# A nanobody against a helical patch of a recombinase

A tryptophan sits on a helix of the target, a recombinase, and presents its broad indole ring to the nanobody. Around it lie hydrophobic side chains, acidic and basic residues, and a glycine-containing loop.

Target sequence, possibly a single domain of the protein: MKGRNPTAEQKRFWDMLASNIGCVASRMDGFFDSQCSIHHIDGRTKPDAHWLVLPLSAGNHQDGTGAPGRIAVHPWKARFEARYGRQRDLLVWCIEQLQAQGFEVPDGALRAAGMLEHA

Starting nanobody (VHH): QVQLVESGGGMVQPGGSLRLSCAASGFTSSGVSDSWVRRAPGKGPEWVSSIFYGGGNKLYADSVKGRFTISRDNAKNTLYLQMNSLKPEDTALYYCAKVYRDGGLFTRDWGQGTQVTVSS

Modelled complex:
Amino acid sequence: MKGRNPTAEQKRFWDMLASNIGCVASRMDGFFDSQCSIHHIDGRTKPDAHWLVLPLSAGNHQDGTGAPGRIAVHPWKARFEARYGRQRDLLVWCIEQLQAQGFEVPDGALRAAGMLEHA
Amino acid sequence: QVQLVESGGGMVQPGGSLRLSCAASGFTSSGVSDSWVRRAPGKGPEWVSSIFYGGGNKLYADSVKGRFTISRDNAKNTLYLQMNSLKPEDTALYYCAKVYRDGGLFTRDWGQGTQVTVSS
Repeated sequence: MKGRNPTAEQKRFWDMLASNIGCVASRMDGFFDSQCSIHHIDGRTKPDAHWLVLPLSAGNHQDGTGAPGRIAVHPWKARFEARYGRQRDLLVWCIEQLQAQGFEVPDGALRAAGMLEHA
Repeated sequence: QVQLVESGGGMVQPGGSLRLSCAASGFTSSGVSDSWVRRAPGKGPEWVSSIFYGGGNKLYADSVKGRFTISRDNAKNTLYLQMNSLKPEDTALYYCAKVYRDGGLFTRDWGQGTQVTVSS
């Protein structure tokens, strides 16, 4: 089954993550890395796939594609999650950081991440 | 429902130190992260620091990095913020927040806040 094309709103959310958070795994390791791409937590085919994403450096996204010594979610999902936590939890943190910086996070991202209520 | 109670605030001179505590009760086993957020007079909330349950990773706002240290004692269900080299700009009401899973959704609960005042 082929994945859906991302909407303009989803692409803006991706840019917001990459530009303002950078690689979330790198932040967990104590440094900022703005050279990152968008990783789909559950692949590209589900209705919310383009909302359920993380900004990751090449080395934290795909093994063998970046700085040595980084733990890559592909193919090392179990190692990645043992080091950094559950991917959905990391997404929630990213969204909270964007909101704290005054960015307008699209409602679709909030619903997909399970953040419909803030009280 | 998680109940959160902050303590440890007070008045200090610039360069001083304080340690804030946040005791949680009614704890859920599905914790995600704990955070400190501060609100200076007349300003909106400003995130200060977070600590994750998975992996135990710690994150800091640039304005406090190197001066503040977040930690958590899971046995006492207590979150801490060690604040060193305090500046007048750190004056604020400091709140703790806990994010946890509740029925497939993320829930965030807040404490009442503890006042930190840094002045000559």

All structures and binding outcomes here are computed predictions, not measurements. Residues are numbered sequentially along each chain, without an antibody numbering scheme.

The tryptophan is target Trp93, and in the starting design it meets binder Trp47, Phe52 and Leu59. Each candidate carries one substitution and is compared with the template, the best design up to that point.

## CDR2 at target Arg83 and CDR3 at target Asp89

With N57D in CDR2, the nanobody is predicted to bind far worse, and the starting design remains the template. Binder Asn57 rests against target Met28 and hydrogen bonds with both the backbone and the side chain of target Arg83. The aspartate version cannot be placed reliably on the target. An acid beside an arginine might look attractive, but aspartate cannot donate a hydrogen bond as an amide does, and its charge may be costly to bury against methionine.

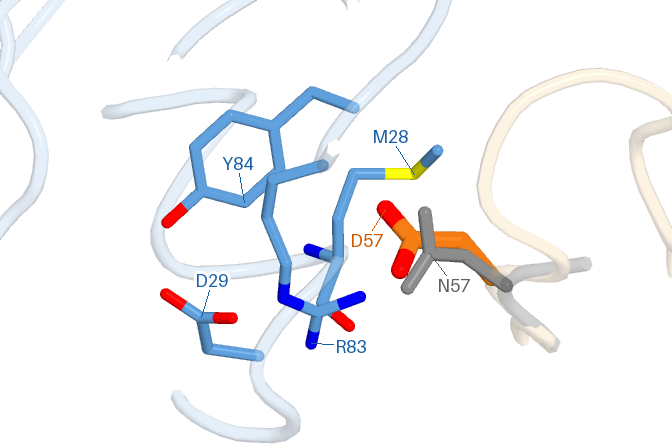
N57D is overlaid on the template's pose near target Met28, Asp29, Arg83 and Tyr84, with the old side chain gray, the new one orange and target residues blue. Throughout, dashed lines are the polar contacts of just the one model drawn; some don't hold up in repeat predictions, and the text doesn't count them.

F106Y, in CDR3, is predicted to bind far better and becomes the template. Binder Phe106 lies against target Asp89 and Val92, while its backbone hydrogen bonds to that of target Gly114. Tyrosine keeps all of this, adds a hydrogen bond to Asp89, and fits against Gly114 and Met115 in the target loop. The likely advantage is that a ring already in position now brings a hydroxyl donor to a carboxylate.

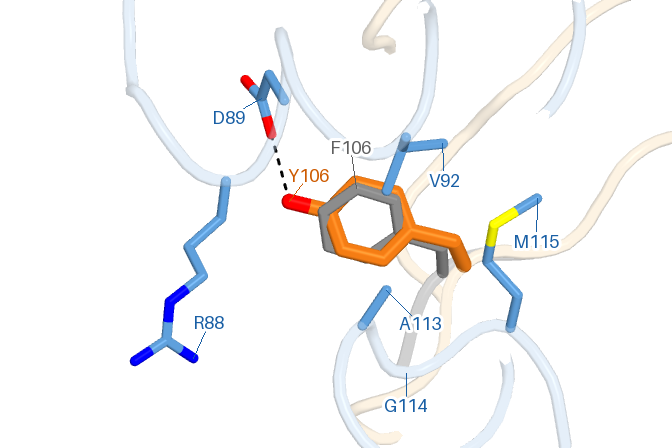
F106Y is shown with target Asp89, Val92, Gly114 and Met115.

The N57V candidate is predicted to bind worse and is set aside. Valine still touches target Met28 but has no polar group to hydrogen bond with target Arg83. Elsewhere, binder Ser50 loses its packing against target Trp93, as does binder Leu59 against target Arg27. The short, branched side chain seems to give up the polar contacts without offering anything in exchange.

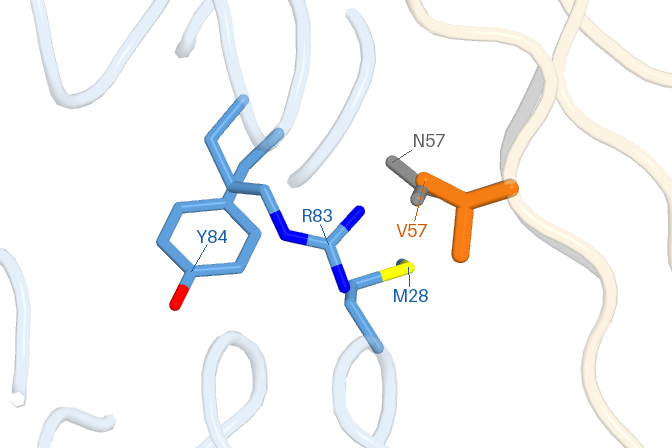
N57V appears beside target Met28, Arg83 and Tyr84.

For Y106S, predicted binding is far worse, so the template keeps its tyrosine. No dependable bound arrangement emerges. Serine has a hydroxyl too, but it is probably too short to reach target Asp89, and it has no ring to cover target Val92 and the neighboring loop.

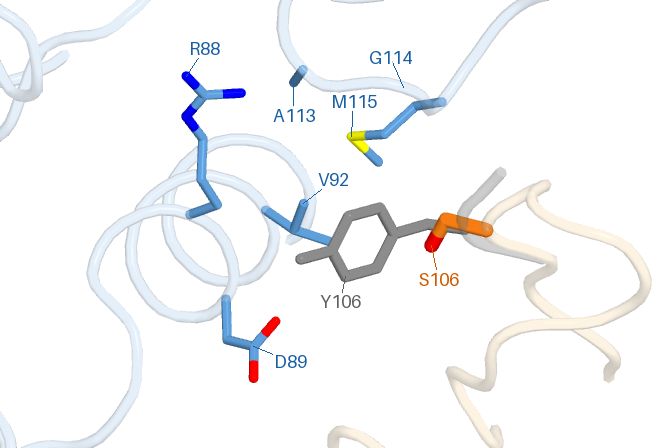
Y106S is laid onto the template's pose among target Asp89, Val92, Gly114 and Met115.

## CDR2 beside target Trp93

L59I leaves predicted binding about the same, and leucine stays. Both side chains contact target Arg27, Met28 and Trp93. This CDR2 position apparently tolerates a change in branching when size and hydrophobic character are preserved.

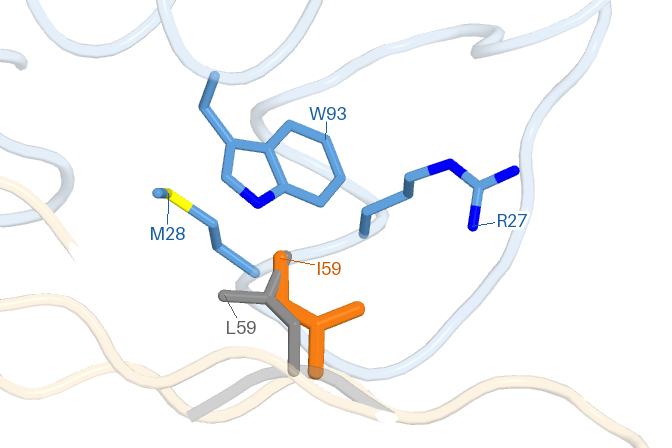
L59I is shown against target Arg27, Met28 and Trp93.

Substituting S50D gives a candidate predicted to bind far worse, and it is dropped. In the template, binder Ser50 both touches target Trp93 and hydrogen bonds to it. With aspartate, the position of the nanobody becomes uncertain. A plausible reading is that this spot accommodates a small, neutral hydroxyl, whereas a larger carboxylate would have to shed water beside the indole with no positive partner.

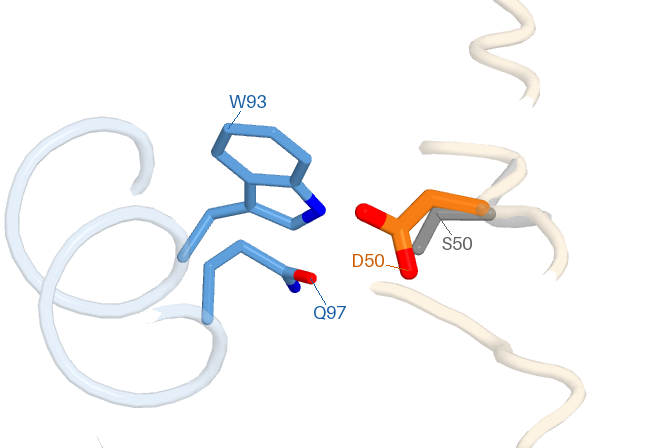
S50D is overlaid on the template's pose next to target Trp93 and Gln97.

## CDR3 along the acidic helix face

Y106L is predicted to bind far worse, leaving the template unchanged. The modelled complex is too uncertain to assign contacts to the leucine. It is hydrophobic, but it offers neither tyrosine's flat surface against target Val92 and Gly114 nor a donor for target Asp89. Taken with phenylalanine and serine, it suggests that the aromatic ring provides the fit and that a hydroxyl helps when the ring holds it in place.

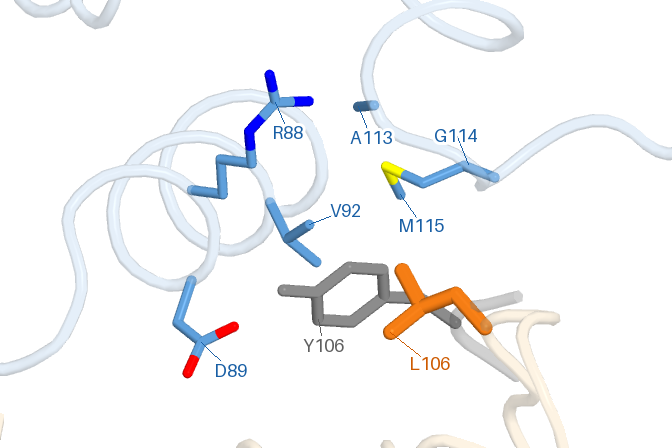
Y106L is drawn with target Asp89, Val92, Gly114 and Met115.

A nanobody carrying R108Y is predicted to bind worse, and arginine is retained. Binder Arg108 lies along target Glu96, forms a salt bridge with it, and hydrogen bonds to target Gln99. Tyrosine makes no lasting contact with the target. The site appears to favor a flexible, positively charged side chain that can meet the glutamate.

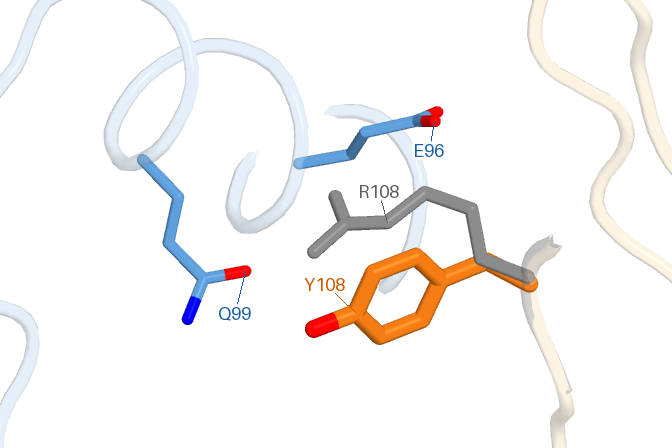
R108Y appears near target Glu96 and Gln99.

## CDR2 around target Met28 and the helix end

With F52D, binding is predicted to be far worse, and the substitution is not kept. Binder Phe52 nestles among target Met28, Leu90 and Trp93, while the aspartate candidate has no trustworthy placement. The change probably costs twice, by removing a large nonpolar surface and by pushing a charge into a hydrophobic patch.

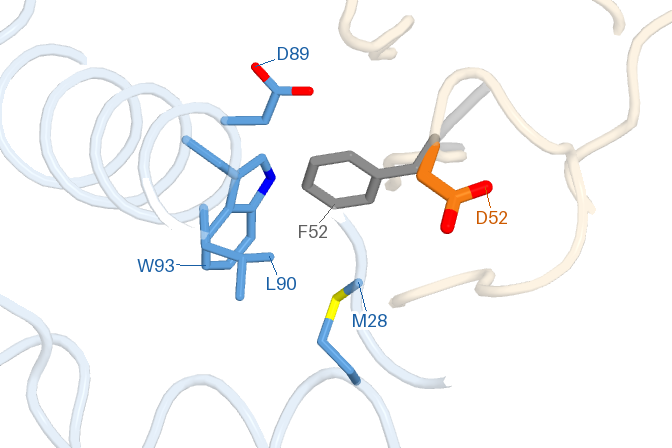
F52D is laid onto the template's pose with target Met28, Asp89, Leu90 and Trp93.

The G55T candidate is predicted to bind better and takes over as the template. Binder Gly55 has no consistent contact with the target. Threonine only grazes the target stretch from Glu81 to Gly85, where a helix runs into a loop. Such light contacts do not clearly explain the gain. Threonine may add a little surface or restrict the flexible CDR2 backbone in a useful way.

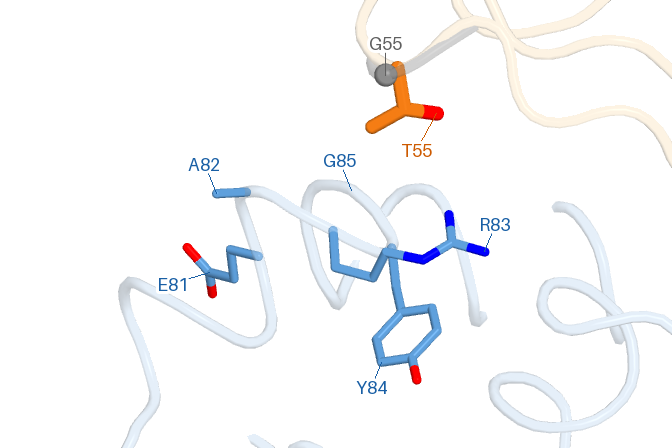
G55T is shown beside target Glu81, Ala82, Arg83, Tyr84 and Gly85.

For L59Y, the prediction is far worse binding, so leucine stays. Tyrosine still reaches target Arg27 and Trp93 but loses target Met28, and binder Asn57 loses a hydrogen bond to target Arg83. Since isoleucine is tolerated here, the long, rigid ring probably fits poorly and disturbs the adjacent part of CDR2.

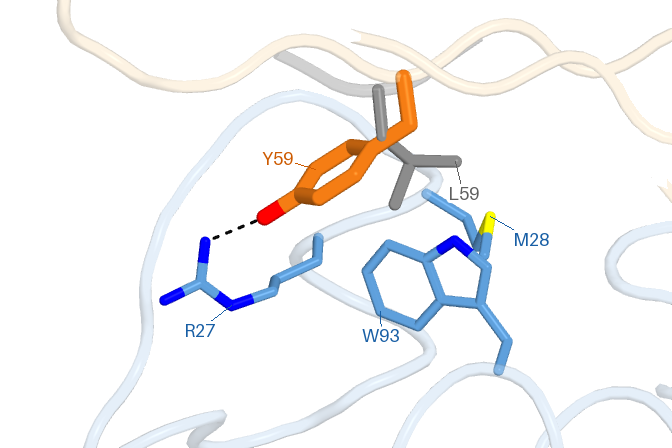
L59Y is drawn with target Arg27, Met28 and Trp93.

## CDR1 over the central helix

V32H is predicted to bind about as well as the template and is not carried forward. Binder Val32 touches target Asp89. Histidine keeps that contact, hydrogen bonds to the Asp89 backbone, and extends to target Val92 and Trp93. Further off, binder Pro45 meets target Gln101, binder Leu105 meets target Leu116, and binder Asn57 hydrogen bonds to the backbone of target Tyr84.

Meanwhile, binder Arg101 loses its salt bridge to target Asp89, along with a close contact with the like-charged target Arg86. The gains and losses may cancel, which shows why a substitution has to be judged across the whole interface.

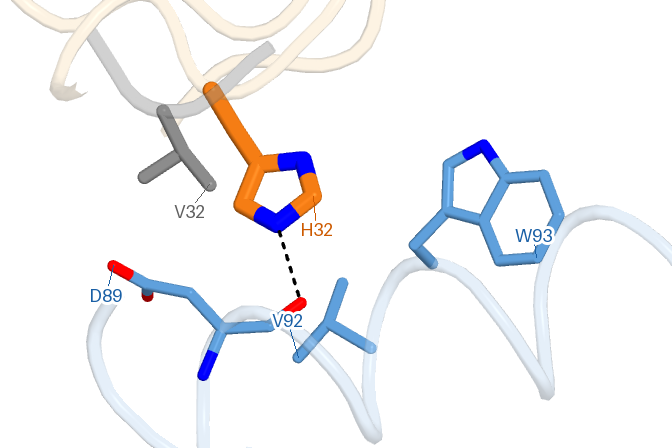
V32H appears with target Asp89, Val92 and Trp93.

At the neighboring position, S33F is predicted to bind better and is adopted as the template. Binder Ser33 only brushes target Trp93, whereas phenylalanine spreads across target Val92, Trp93 and Glu96. Some packing is lost, between binder Arg101 and target Arg86 and between binder Tyr106 and target Asp89. Covering more of the helix face with a nonpolar ring appears to outweigh those losses.

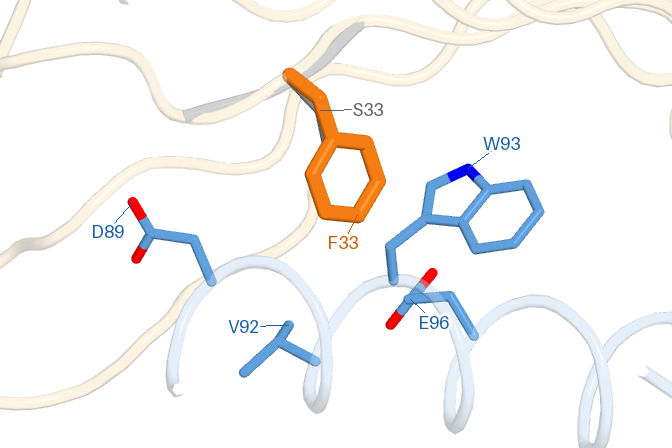
S33F is shown with target Asp89, Val92, Trp93 and Glu96.

## The hydrophobic patch and its margins

The F52V candidate is predicted to bind worse, and phenylalanine remains. Valine holds on to target Met28 but no longer reaches target Leu90 or Trp93, and binder Asn57 loses a hydrogen bond to target Arg83. Alongside the aspartate result, this suggests that the position needs bulk as well as hydrophobicity to span the patch.

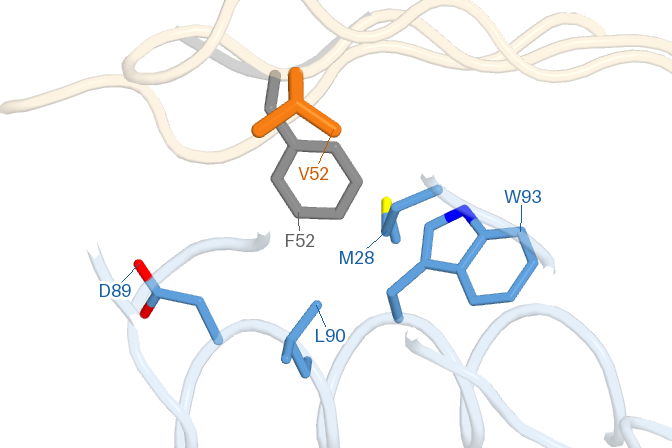
F52V is drawn among target Met28, Asp89, Leu90 and Trp93.

In CDR3, L105R makes little difference to predicted binding, and the template stands. Binder Leu105 leans on target Gly114 and Glu117. Arginine barely reaches Gly114 and forms no salt bridge with the glutamate. Because leucine's contacts fade at no clear cost, this side chain probably contributes little.

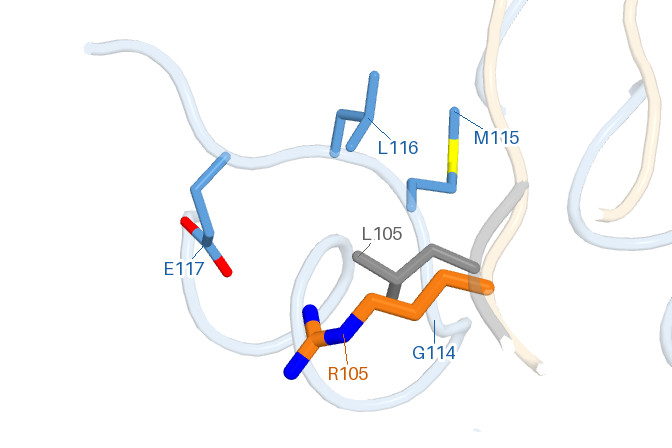
L105R appears beside target Gly114, Met115, Leu116 and Glu117.

With N57M, predicted binding is essentially unchanged, so asparagine is kept. Methionine gives up the hydrogen bonds to target Arg83 but stays against target Met28 and adds contact with target Tyr84. Those hydrogen bonds therefore seem replaceable. A long, neutral side chain may compensate through packing that the shorter valine cannot achieve.

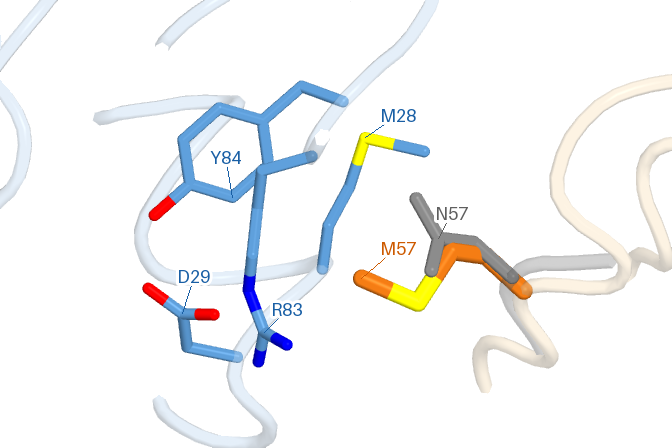
N57M is shown with target Met28, Asp29, Arg83 and Tyr84.

V32L, in CDR1, is predicted to bind worse and is set aside. Leucine retains valine's contact with target Asp89 and adds target Val92, while binder Tyr106 gains contact with target Met115. The contacts do not explain the decline. As with histidine, a larger residue here touches more of the target without improving the prediction.

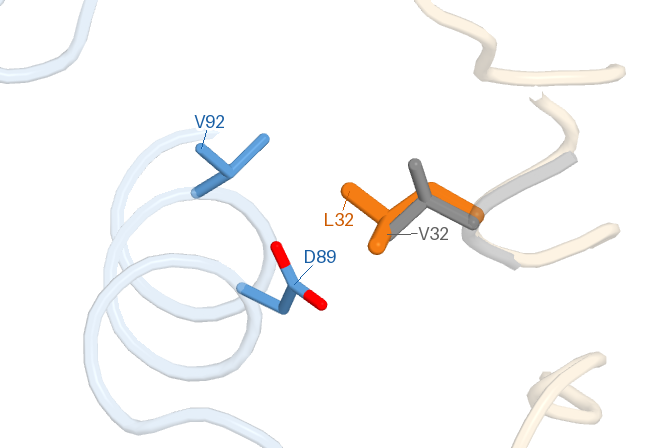
V32L is drawn next to target Asp89 and Val92.

## The whole interface

The best design of the series carries S33F/G55T/F106Y. It is predicted to bind far better than the starting nanobody, and its interface is modelled with confidence.

Final nanobody: QVQLVESGGGMVQPGGSLRLSCAASGFTSSGVFDSWVRRAPGKGPEWVSSIFYGTGNKLYADSVKGRFTISRDNAKNTLYLQMNSLKPEDTALYYCAKVYRDGGLYTRDWGQGTQVTVSS

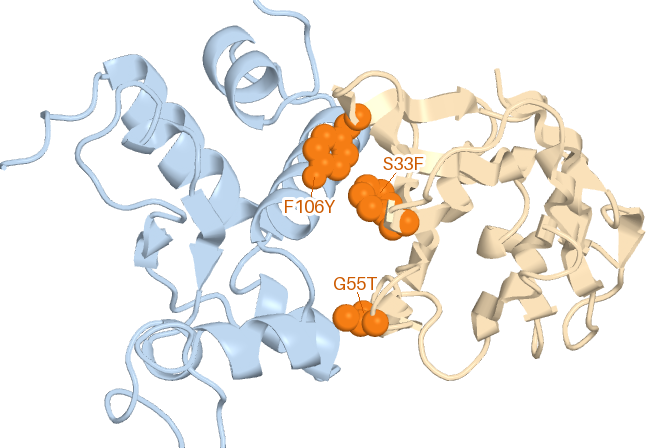
The whole final complex shows the target in pale blue and the binder in pale orange, with the S33F/G55T/F106Y side chains as orange spheres.

The predictions favor a binder that covers target Trp93 and its hydrophobic neighbors Met28, Leu90 and Val92. On the binder, that means phenylalanine at positions 33 and 52, leucine or isoleucine at 59, and a small, neutral serine at 50. Framework Trp47 also lies against target Trp93, though no candidate tests it.

Around this center, the predictions favor matched polar partners. Binder Tyr106 supplies a ring for target Val92 and Gly114 and a hydroxyl for target Asp89, while binder Arg108 pairs with target Glu96. Binder position 57 accepts either asparagine, which hydrogen bonds to target Arg83, or methionine, which reaches target Tyr84. Elsewhere on the binder, threonine is preferred to glycine at 55, valine is enough at 32, and 105 takes leucine or arginine.

The changes to avoid, by these predictions, are aspartate at binder positions 50, 52 or 57, valine at 52 or 57, tyrosine at 59 or 108, leucine at 32, and loss of the aromatic ring at 106.